The starting design was a nanobody (VHH) set against a largely helical face of a STAS domain-containing protein from Pseudomonadota. All structures and binding outcomes described here were computed, not measured.

Target sequence: MSQMTVEDANTWHLSGELTFATVSALFAELHQRAQQTWPQTIDLRDVTHTDSAGLALLIELRRQTQNSPLVFRNLPTQMMTLANVHSVQALLI

Starting design: EVQLQESGGGLVQAGGSLRLSCAASGSNLNLLYAGWYRQAPGKQREVVAVIIGRSPPDYVDSVKGRFTISRDNAKNTVYLQMNSLKPEDTAVYYCNVVSRRSGGQQEWGKGTLVTVSS

Structure prediction before any mutation:
């Protein structure tokens, strides 16, 4: 499924799938948009499906923004379950 | 602009191994994402293995334990070691990268054919 994204000045909205199938294109889109500046928050309320690749994407985005860390809001339950299994939940909160 | 050159495909018997390489041309790249995809005849292209940033490599279930993705940042090259190959692994394999040099654009290789005979 295609990833659809809604943005505003301080918050970017991710929706649809955050999975192996979508992370390359989404990663590219995020970095193209971030060439000017990163947002403060990425809202995940409309992410419908995720997997370990989606988790790795968020972890890498947090690593890239260490100086002003991205805030992730509305993390899907499936993603929090994955993060707990891999003992990386602290990297998302 | 980044150009990708793939190699290592070919014909192999089931149970055999192949190593695919994907060399990115141009100046030193800062790879943000590297992945291997495959497309079997009549099917949609699917991801098989990825490296996202500095996270550990990750794989779809059907290849986990048999395939290993790696990269050599000094050579701007991504590898896919494929072991214990099965006929269902037969496909054209594509390399995909996202780098800061390309302005965050996805770059795709032209593909290399892997045929696994039973």
């Amino acid at each position: 499924m295609s990833q659809m994204t809604v943005e505003d000045a301080n918050t970017w909205h991710l929706s649809g799938e955050l999975t192996f199938a979508t992370v390359s294109a989404l990663f590219a889109e995020l970095h193209q948009r971030a060439q000017q500046t990163w947002p403060q928050t990425i809202d995940l309320r409309d992410v419908t499906h995720t997997d370990s690749a989606g988790l790795a994407l968020l972890i890498e985005l947090r690593r890239q923004t260490q100086n002003s860390p991205l805030v992730f809001r509305n993390l899907p339950t499936q993603m929090m379950t994955l993060a707990n299994v891999h003992s990386v939940q602290a990297l998302l909160i | 602009e980044v150009q990708l050159q793939e190699s290592g495909g070919g014909l192999v018997q089931a149970g055999g191994s192949l190593r695919l390489s994907c060399a990115a041309s141009g100046s030193n790249l800062n790879l943000l994402y590297a992945g291997w995809y495959r497309q079997a005849p009549g099917k949609q292209r699917e991801v098989v293995a990825v490296i996202i940033g500095r996270s550990p490599p990750d794989y779809v279930d059907s290849v986990k334990g048999r395939f290993t993705i790696s990269r050599d940042n000094a050579k701007n090259t991504v590898y896919l070691q494929m072991n214990s190959l099965k006929p269902e692994d037969t496909a054209v394999y594509y390399c995909n990268v996202v780098s800061r040099r390309s302005g965050g654009q996805q770059e795709w290789g032209k593909g290399t054919l892997v045929t696994v005979s039973s």

Residues are numbered sequentially along each chain, not by an antibody scheme. The binder's V47, V50 and D58 gathered around F20 in a target loop. In CDR1, L32 and Y33 lay against target V23, S24, F27 and H31. In CDR2, I52 met target F27, A53 and A56, while R54 reached target E60 and R63. CDR3 followed the target helix from S24 to Q35. Each design below was made from the current lead, initially this one.

## Design 1

Two CDR3 mutations came together: R to T at position 100 and G to T at position 104. Both original residues grazed target H31, and G104 also brushed target A28 and Q32. The result was predicted to be a far looser binder than the current lead. No reliable pose emerged, and the two effects could not be separated.

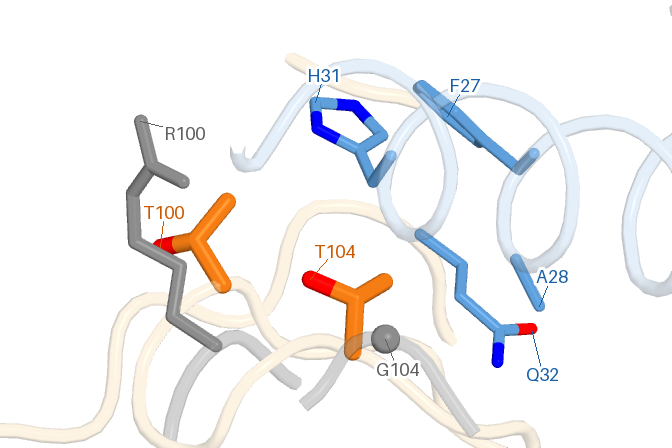
Threonine mutations at positions 100 and 104 near target F27, A28, H31 and Q32, with old side chains gray, new ones orange and target residues blue. The close-ups each come from a single predicted structure, whose polar contacts are dashed; the text counts only contacts that most of the models share.

## Design 2

This design combined V to Y at position 50 with G to L at position 103. V50 had rested on target F20, and the G103 backbone had hydrogen-bonded to target Q35. Compared with the current lead, it showed a large loss of predicted affinity. Its placement was uncertain, though either bulky replacement could have crowded the interface.

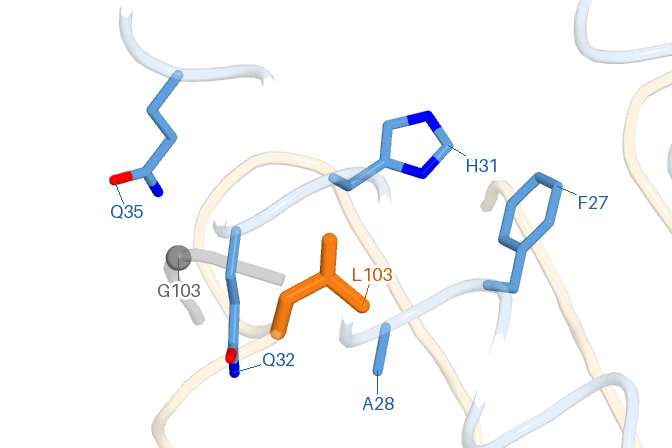
G to L at position 103, overlaid on the earlier pose, near target H31, Q32 and Q35.

## Design 3

The mutations were L to W at position 32, G to Q at position 103 and Q to T at position 105. L32 had contacted target F27 and H31, G103 had bonded to target Q35, and Q105 had skimmed target A28 and Q32. Predicted affinity decreased sharply. With no dependable pose, an oversized tryptophan and lost glycine flexibility remained only possible causes.

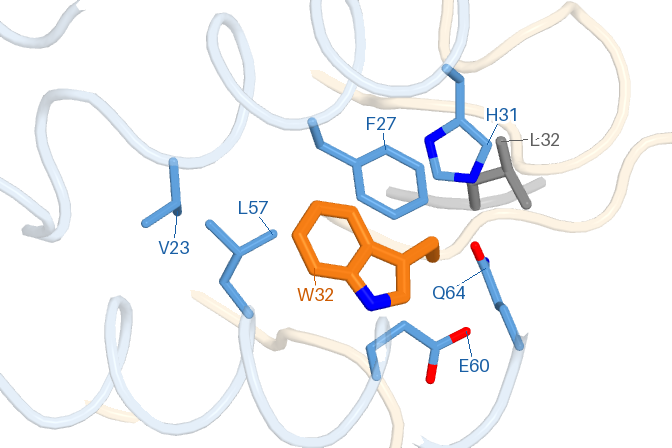
L to W at position 32 among target V23, F27, H31, L57 and E60.

## Design 4

R to I at position 100 was tried alone, replacing the arginine that grazed target H31. The binder was predicted to underperform the current lead by a wide margin and could not be placed reliably. So faint a contact does not explain the loss. The arginine may instead have supported the shape of CDR3, which would also fit design 1.

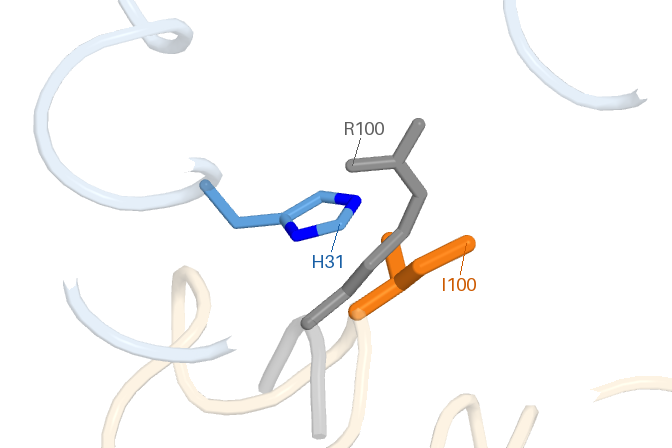
R to I at position 100 beside target H31.

## Design 5

Y to V at position 59 shrank a CDR2 residue in marginal contact with target F20. The mutation favored binding in the prediction, and this design became the current lead. Valine touched F20 just as lightly, so the contacts leave the gain unexplained.

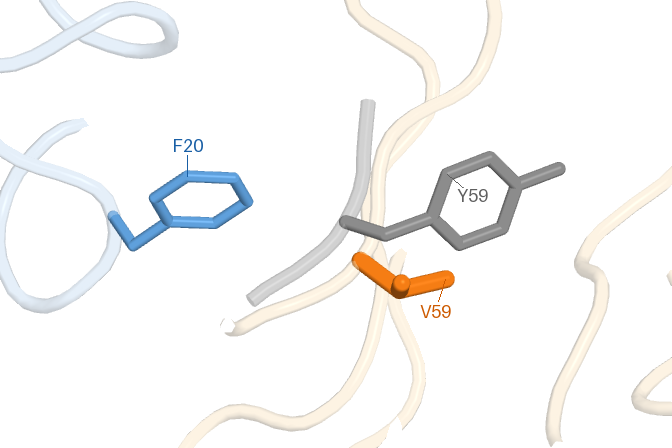
Y to V at position 59 beside target F20.

## Design 6

CDR2 received G to R at position 53 and R to K at position 54. G53 had just reached target E60, while R54 had bonded to E60 through its backbone and leaned on the like-charged target R63. Predicted binding moved downward. R53 formed a salt bridge with E60 and K54 still met R63, but the backbone hydrogen bond disappeared. A shift in the loop may have cost more than the charge pair returned.

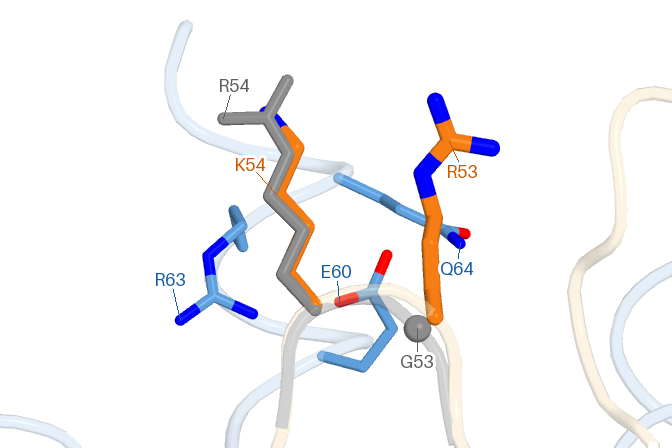
G to R at position 53 and R to K at position 54 near target E60, R63 and Q64.

## Design 7

Y to F at position 33 removed the hydroxyl from a CDR1 ring lying against target S24. The resulting binder was predicted to be about as tight as the current lead and was not kept. Phenylalanine preserved the contact, suggesting that the hydroxyl contributed little.

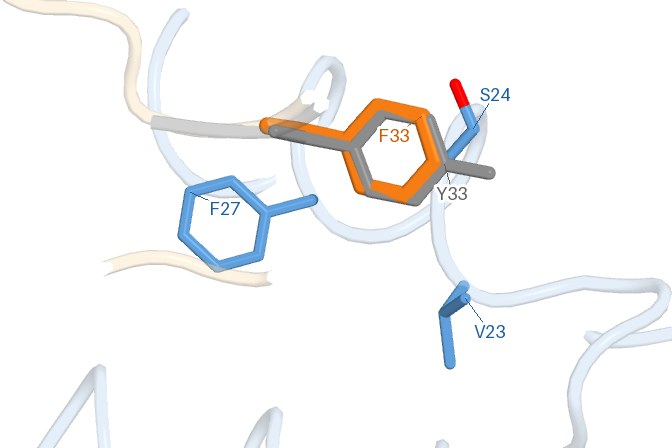
Y to F at position 33 near target V23, S24 and F27.

## Design 8

D to E at position 58 lengthened a CDR2 acid that touched target F20 and hydrogen-bonded to target S52. Compared with the current lead, computed affinity showed essentially no change, and aspartate stayed. Glutamate kept both interactions, so the site appeared to accept either length.

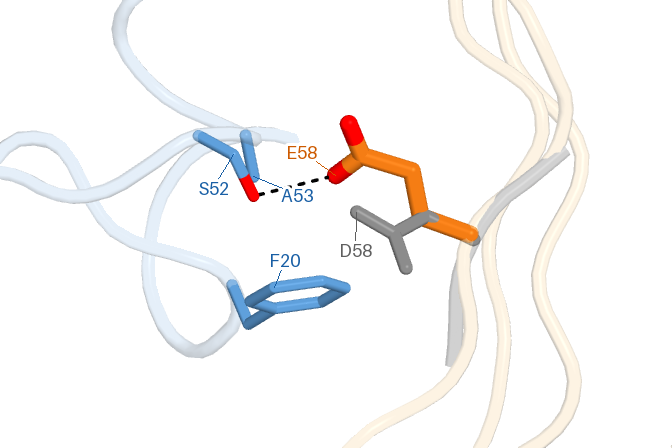
D to E at position 58 near target F20, S52 and A53.

## Design 9

CDR3 took V to I at position 98, G to Y at position 104 and Q to E at position 106. V98 had sat on target A28, G104 had brushed target A28, H31 and Q32, and Q106 had bonded to target S24 while touching A25. Predicted affinity increased, and all three mutations entered the current lead.

I98 now spanned target S24, F27 and A28. Y104 lay against target H31 and Q35 with a backbone hydrogen bond to Q32, and E106 kept the S24 bond. Binder Y37 replaced N96 as a partner of S24, and binder G103 lost its bond to Q35. Fuller coverage of the helix probably helped, though no single mutation can be credited.

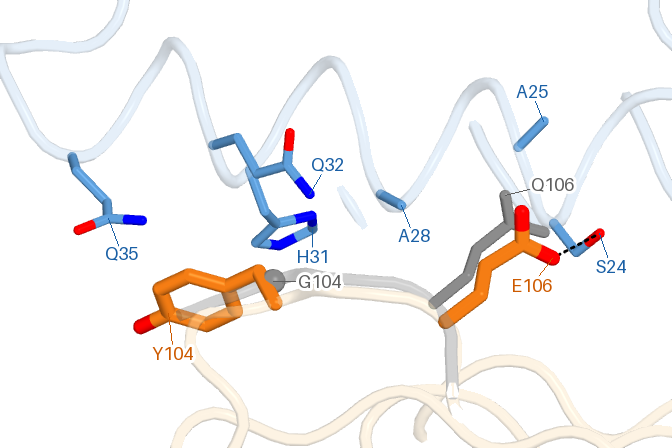
G to Y at position 104 and Q to E at position 106 along target S24, A28, H31, Q32 and Q35.

## Design 10

This design carried V to P at position 50, R to Q at position 54 and V to L at position 59. V50 had pressed on target F20, V59 had grazed it, and R54 had engaged target E60 and R63. The binder was predicted to fall far short of the current lead. No trustworthy pose resulted. Proline, which disrupts strand hydrogen bonding, was a plausible but unproven cause.

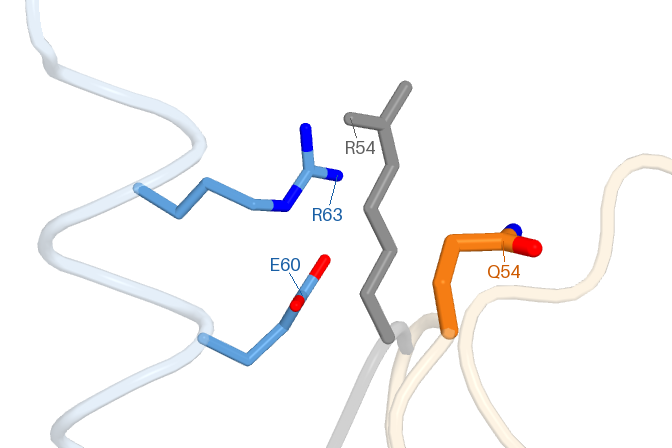
R to Q at position 54, overlaid on the earlier pose, near target E60 and R63.

## Design 11

G to A at position 103 was paired with E to D at position 106. G103 had lightly touched target Q32 and Q35, and E106 had hydrogen-bonded to target S24. Together they strongly disfavored predicted binding and left the pose unresolved. The shorter acid may have missed S24, or alanine may have strained the CDR3 turn.

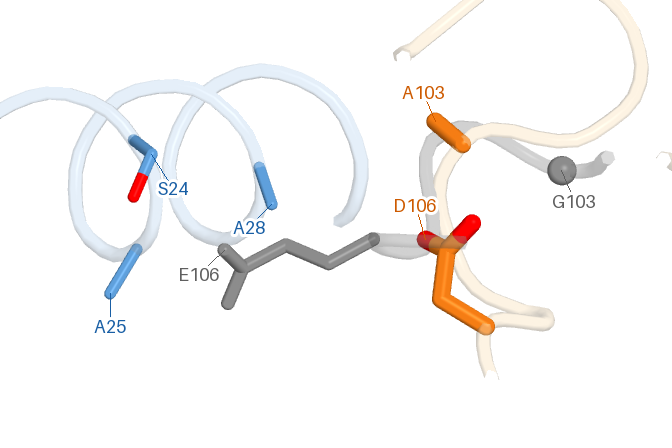
G to A at position 103 and E to D at position 106, overlaid on the earlier pose, with target S24, A25 and A28.

## Design 12

The mutations were V to F at position 59, at the fringe of target F20, and E to L at position 106, a hydrogen-bond partner of target S24. Predicted binding went steeply downward, without a reliable pose. Leucine's side chain cannot make that bond, which may have mattered, although the phenylalanine could also have contributed.

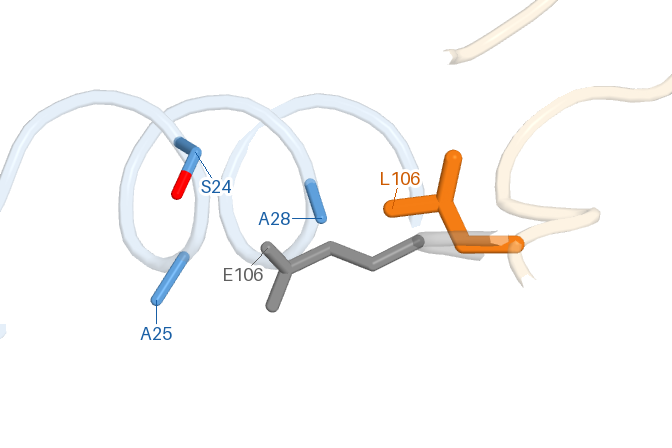
E to L at position 106, overlaid on the earlier pose, near target S24, A25 and A28.

## Design 13

This design joined S to A at position 55, D to E at position 58 and Y to G at position 104. S55 had skimmed target A56, D58 had engaged target F20 and S52, and Y104 had covered target H31 and Q35. It was predicted to be a looser binder than the current lead. A55 settled against A56 and E58 kept the aspartate's contacts. G104 retained the backbone bond to target Q32 but lost the ring's packing, the likeliest cost.

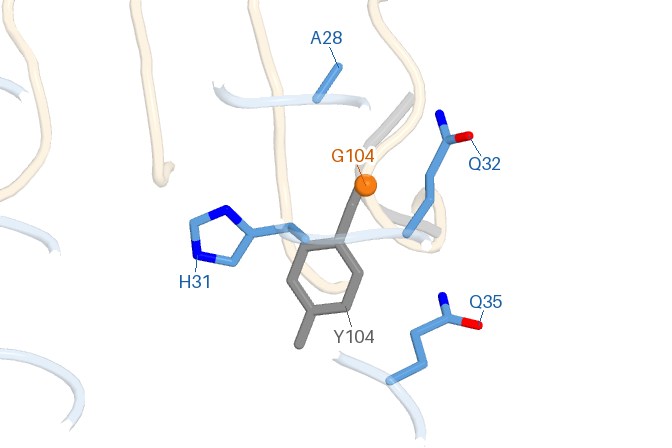
Y to G at position 104 near target A28, H31, Q32 and Q35.

## Design 14

V to D at position 50 came with I to V at position 52. V50 had rested on target F20, and I52 had nestled among target V23, F27, A53, A56 and E60. Against the current lead, the binder showed a large loss of predicted affinity and had no credible placement. A charge beside F20 and a smaller side chain in a mostly hydrophobic patch could each have been responsible.

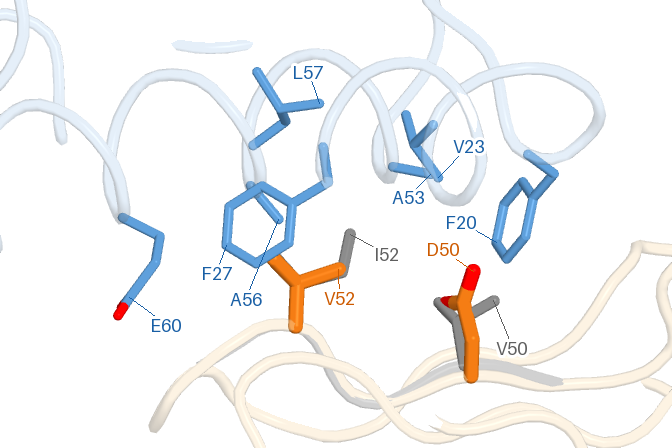
V to D at position 50 and I to V at position 52, overlaid on the earlier pose, near target F20, V23, F27 and A56.

## Design 15

R to Q at position 54 was made alone, neutralizing a residue that sat close to the positive target R63 and bonded through its backbone to target E60. Predicted affinity was roughly maintained, and arginine stayed. Glutamine kept the bond and the R63 contact, suggesting that charge repulsion had cost little. This also pointed to the other mutations as the trouble in design 10.

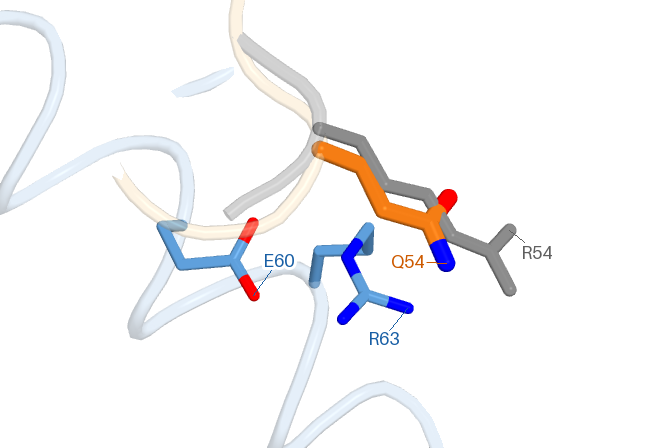
R to Q at position 54 near target E60 and R63.

## Design 16

The mutations were Y to L at position 33, R to E at position 54 and Y to G at position 104. Y33 had contacted target S24 and F27, R54 target E60 and R63, and Y104 target H31, Q32 and Q35. The binder underperformed the current lead in the prediction. L33 kept its contacts, but E54 lost the backbone bond to E60 and formed no salt bridge with R63, while G104 only brushed the helix. Either loss could account for the decline.

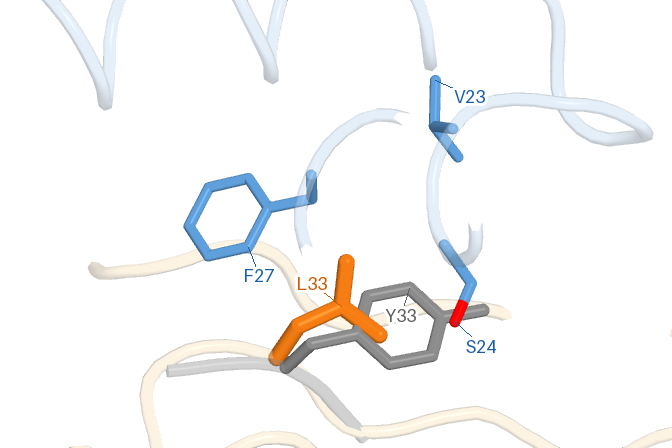
Y to L at position 33 near target V23, S24 and F27.

## Design 17

Y to F at position 33 was combined with S to V at position 55. Y33 had lain on target S24 and F27, and S55 had scarcely reached target A56. The pair favored predicted binding and was carried into the current lead. F33 added target V23, V55 fitted against target A56, I59 and E60, and binder I52 traded target A53 for L57. Since F33 alone had been neutral on an earlier lead, valine's added nonpolar surface was the likelier contributor, though it was never tested alone.

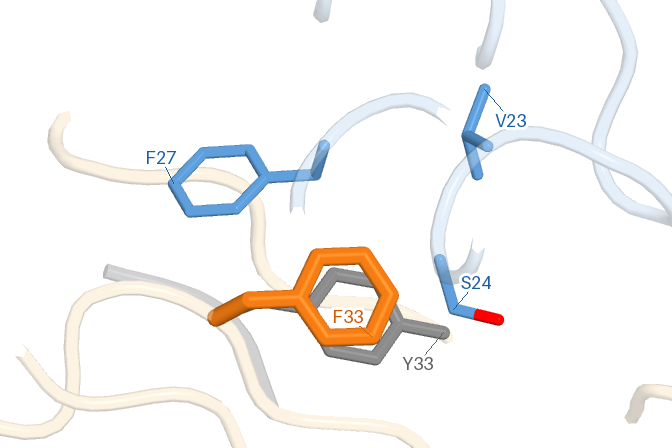
Y to F at position 33 beside target V23, S24 and F27.

## Design 18

G to N at position 53 added a side chain where CDR2 had only grazed target E60. Predicted binding turned sharply downward. N53 hydrogen-bonded to E60, but binder R54 lost its backbone bond to that residue and binder I52 lost contact with target V23. As in design 6, the new interaction displaced an existing one, suggesting that glycine permitted the favored loop shape.

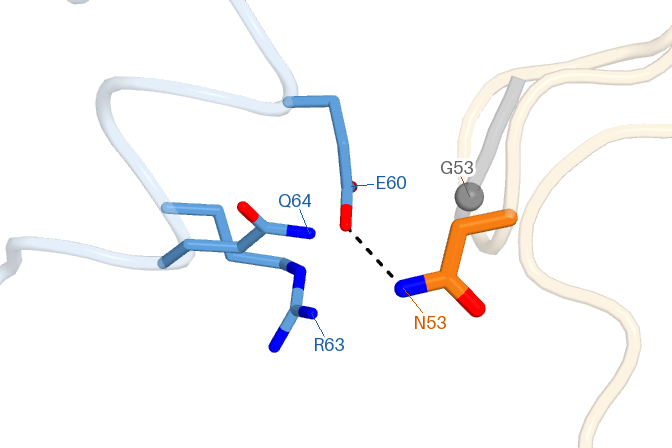
G to N at position 53 near target E60, R63 and Q64.

## What the predictions favor

Design 17 was the best overall, with a confidently modelled interface and far better predicted binding than the start. It carried V59 from design 5, I98, Y104 and E106 from design 9, and its own F33 and V55.

Final design: EVQLQESGGGLVQAGGSLRLSCAASGSNLNLLFAGWYRQAPGKQREVVAVIIGRVPPDVVDSVKGRFTISRDNAKNTVYLQMNSLKPEDTAVYYCNVISRRSGYQEEWGKGTLVTVSS

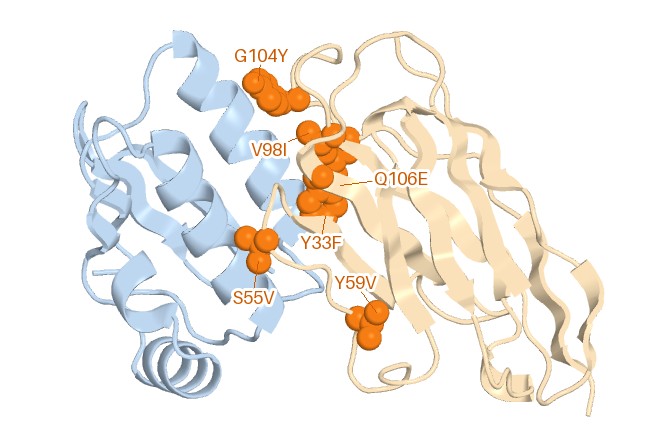
The whole final complex, with the target pale blue, the binder pale orange and side chains that differ from the start as orange spheres.

The predictions favor a hydrophobic center, with binder V47, V50 and V60 around target F20 and binder L32, F33, I52 and I98 around target F27. Valine at binder position 55 extends this surface to target A56 and I59, and tyrosine at 104 covers target H31, Q32 and Q35. Valine is preferred to tyrosine at binder position 59, for reasons the contacts do not show.

The favored polar anchors are binder Y37 and E106 to target S24, either acid at binder position 58 to target S52, and the backbone of binder position 54, as arginine or glutamine, to target E60.

The clearest changes to avoid in the binder are replacing G53 or R100, despite their faint contacts. Replacing V50, G103, Y104 or E106, enlarging L32 or shortening I52 also accompanied weaker predicted binding, but only alongside other mutations, so those cautions are less certain.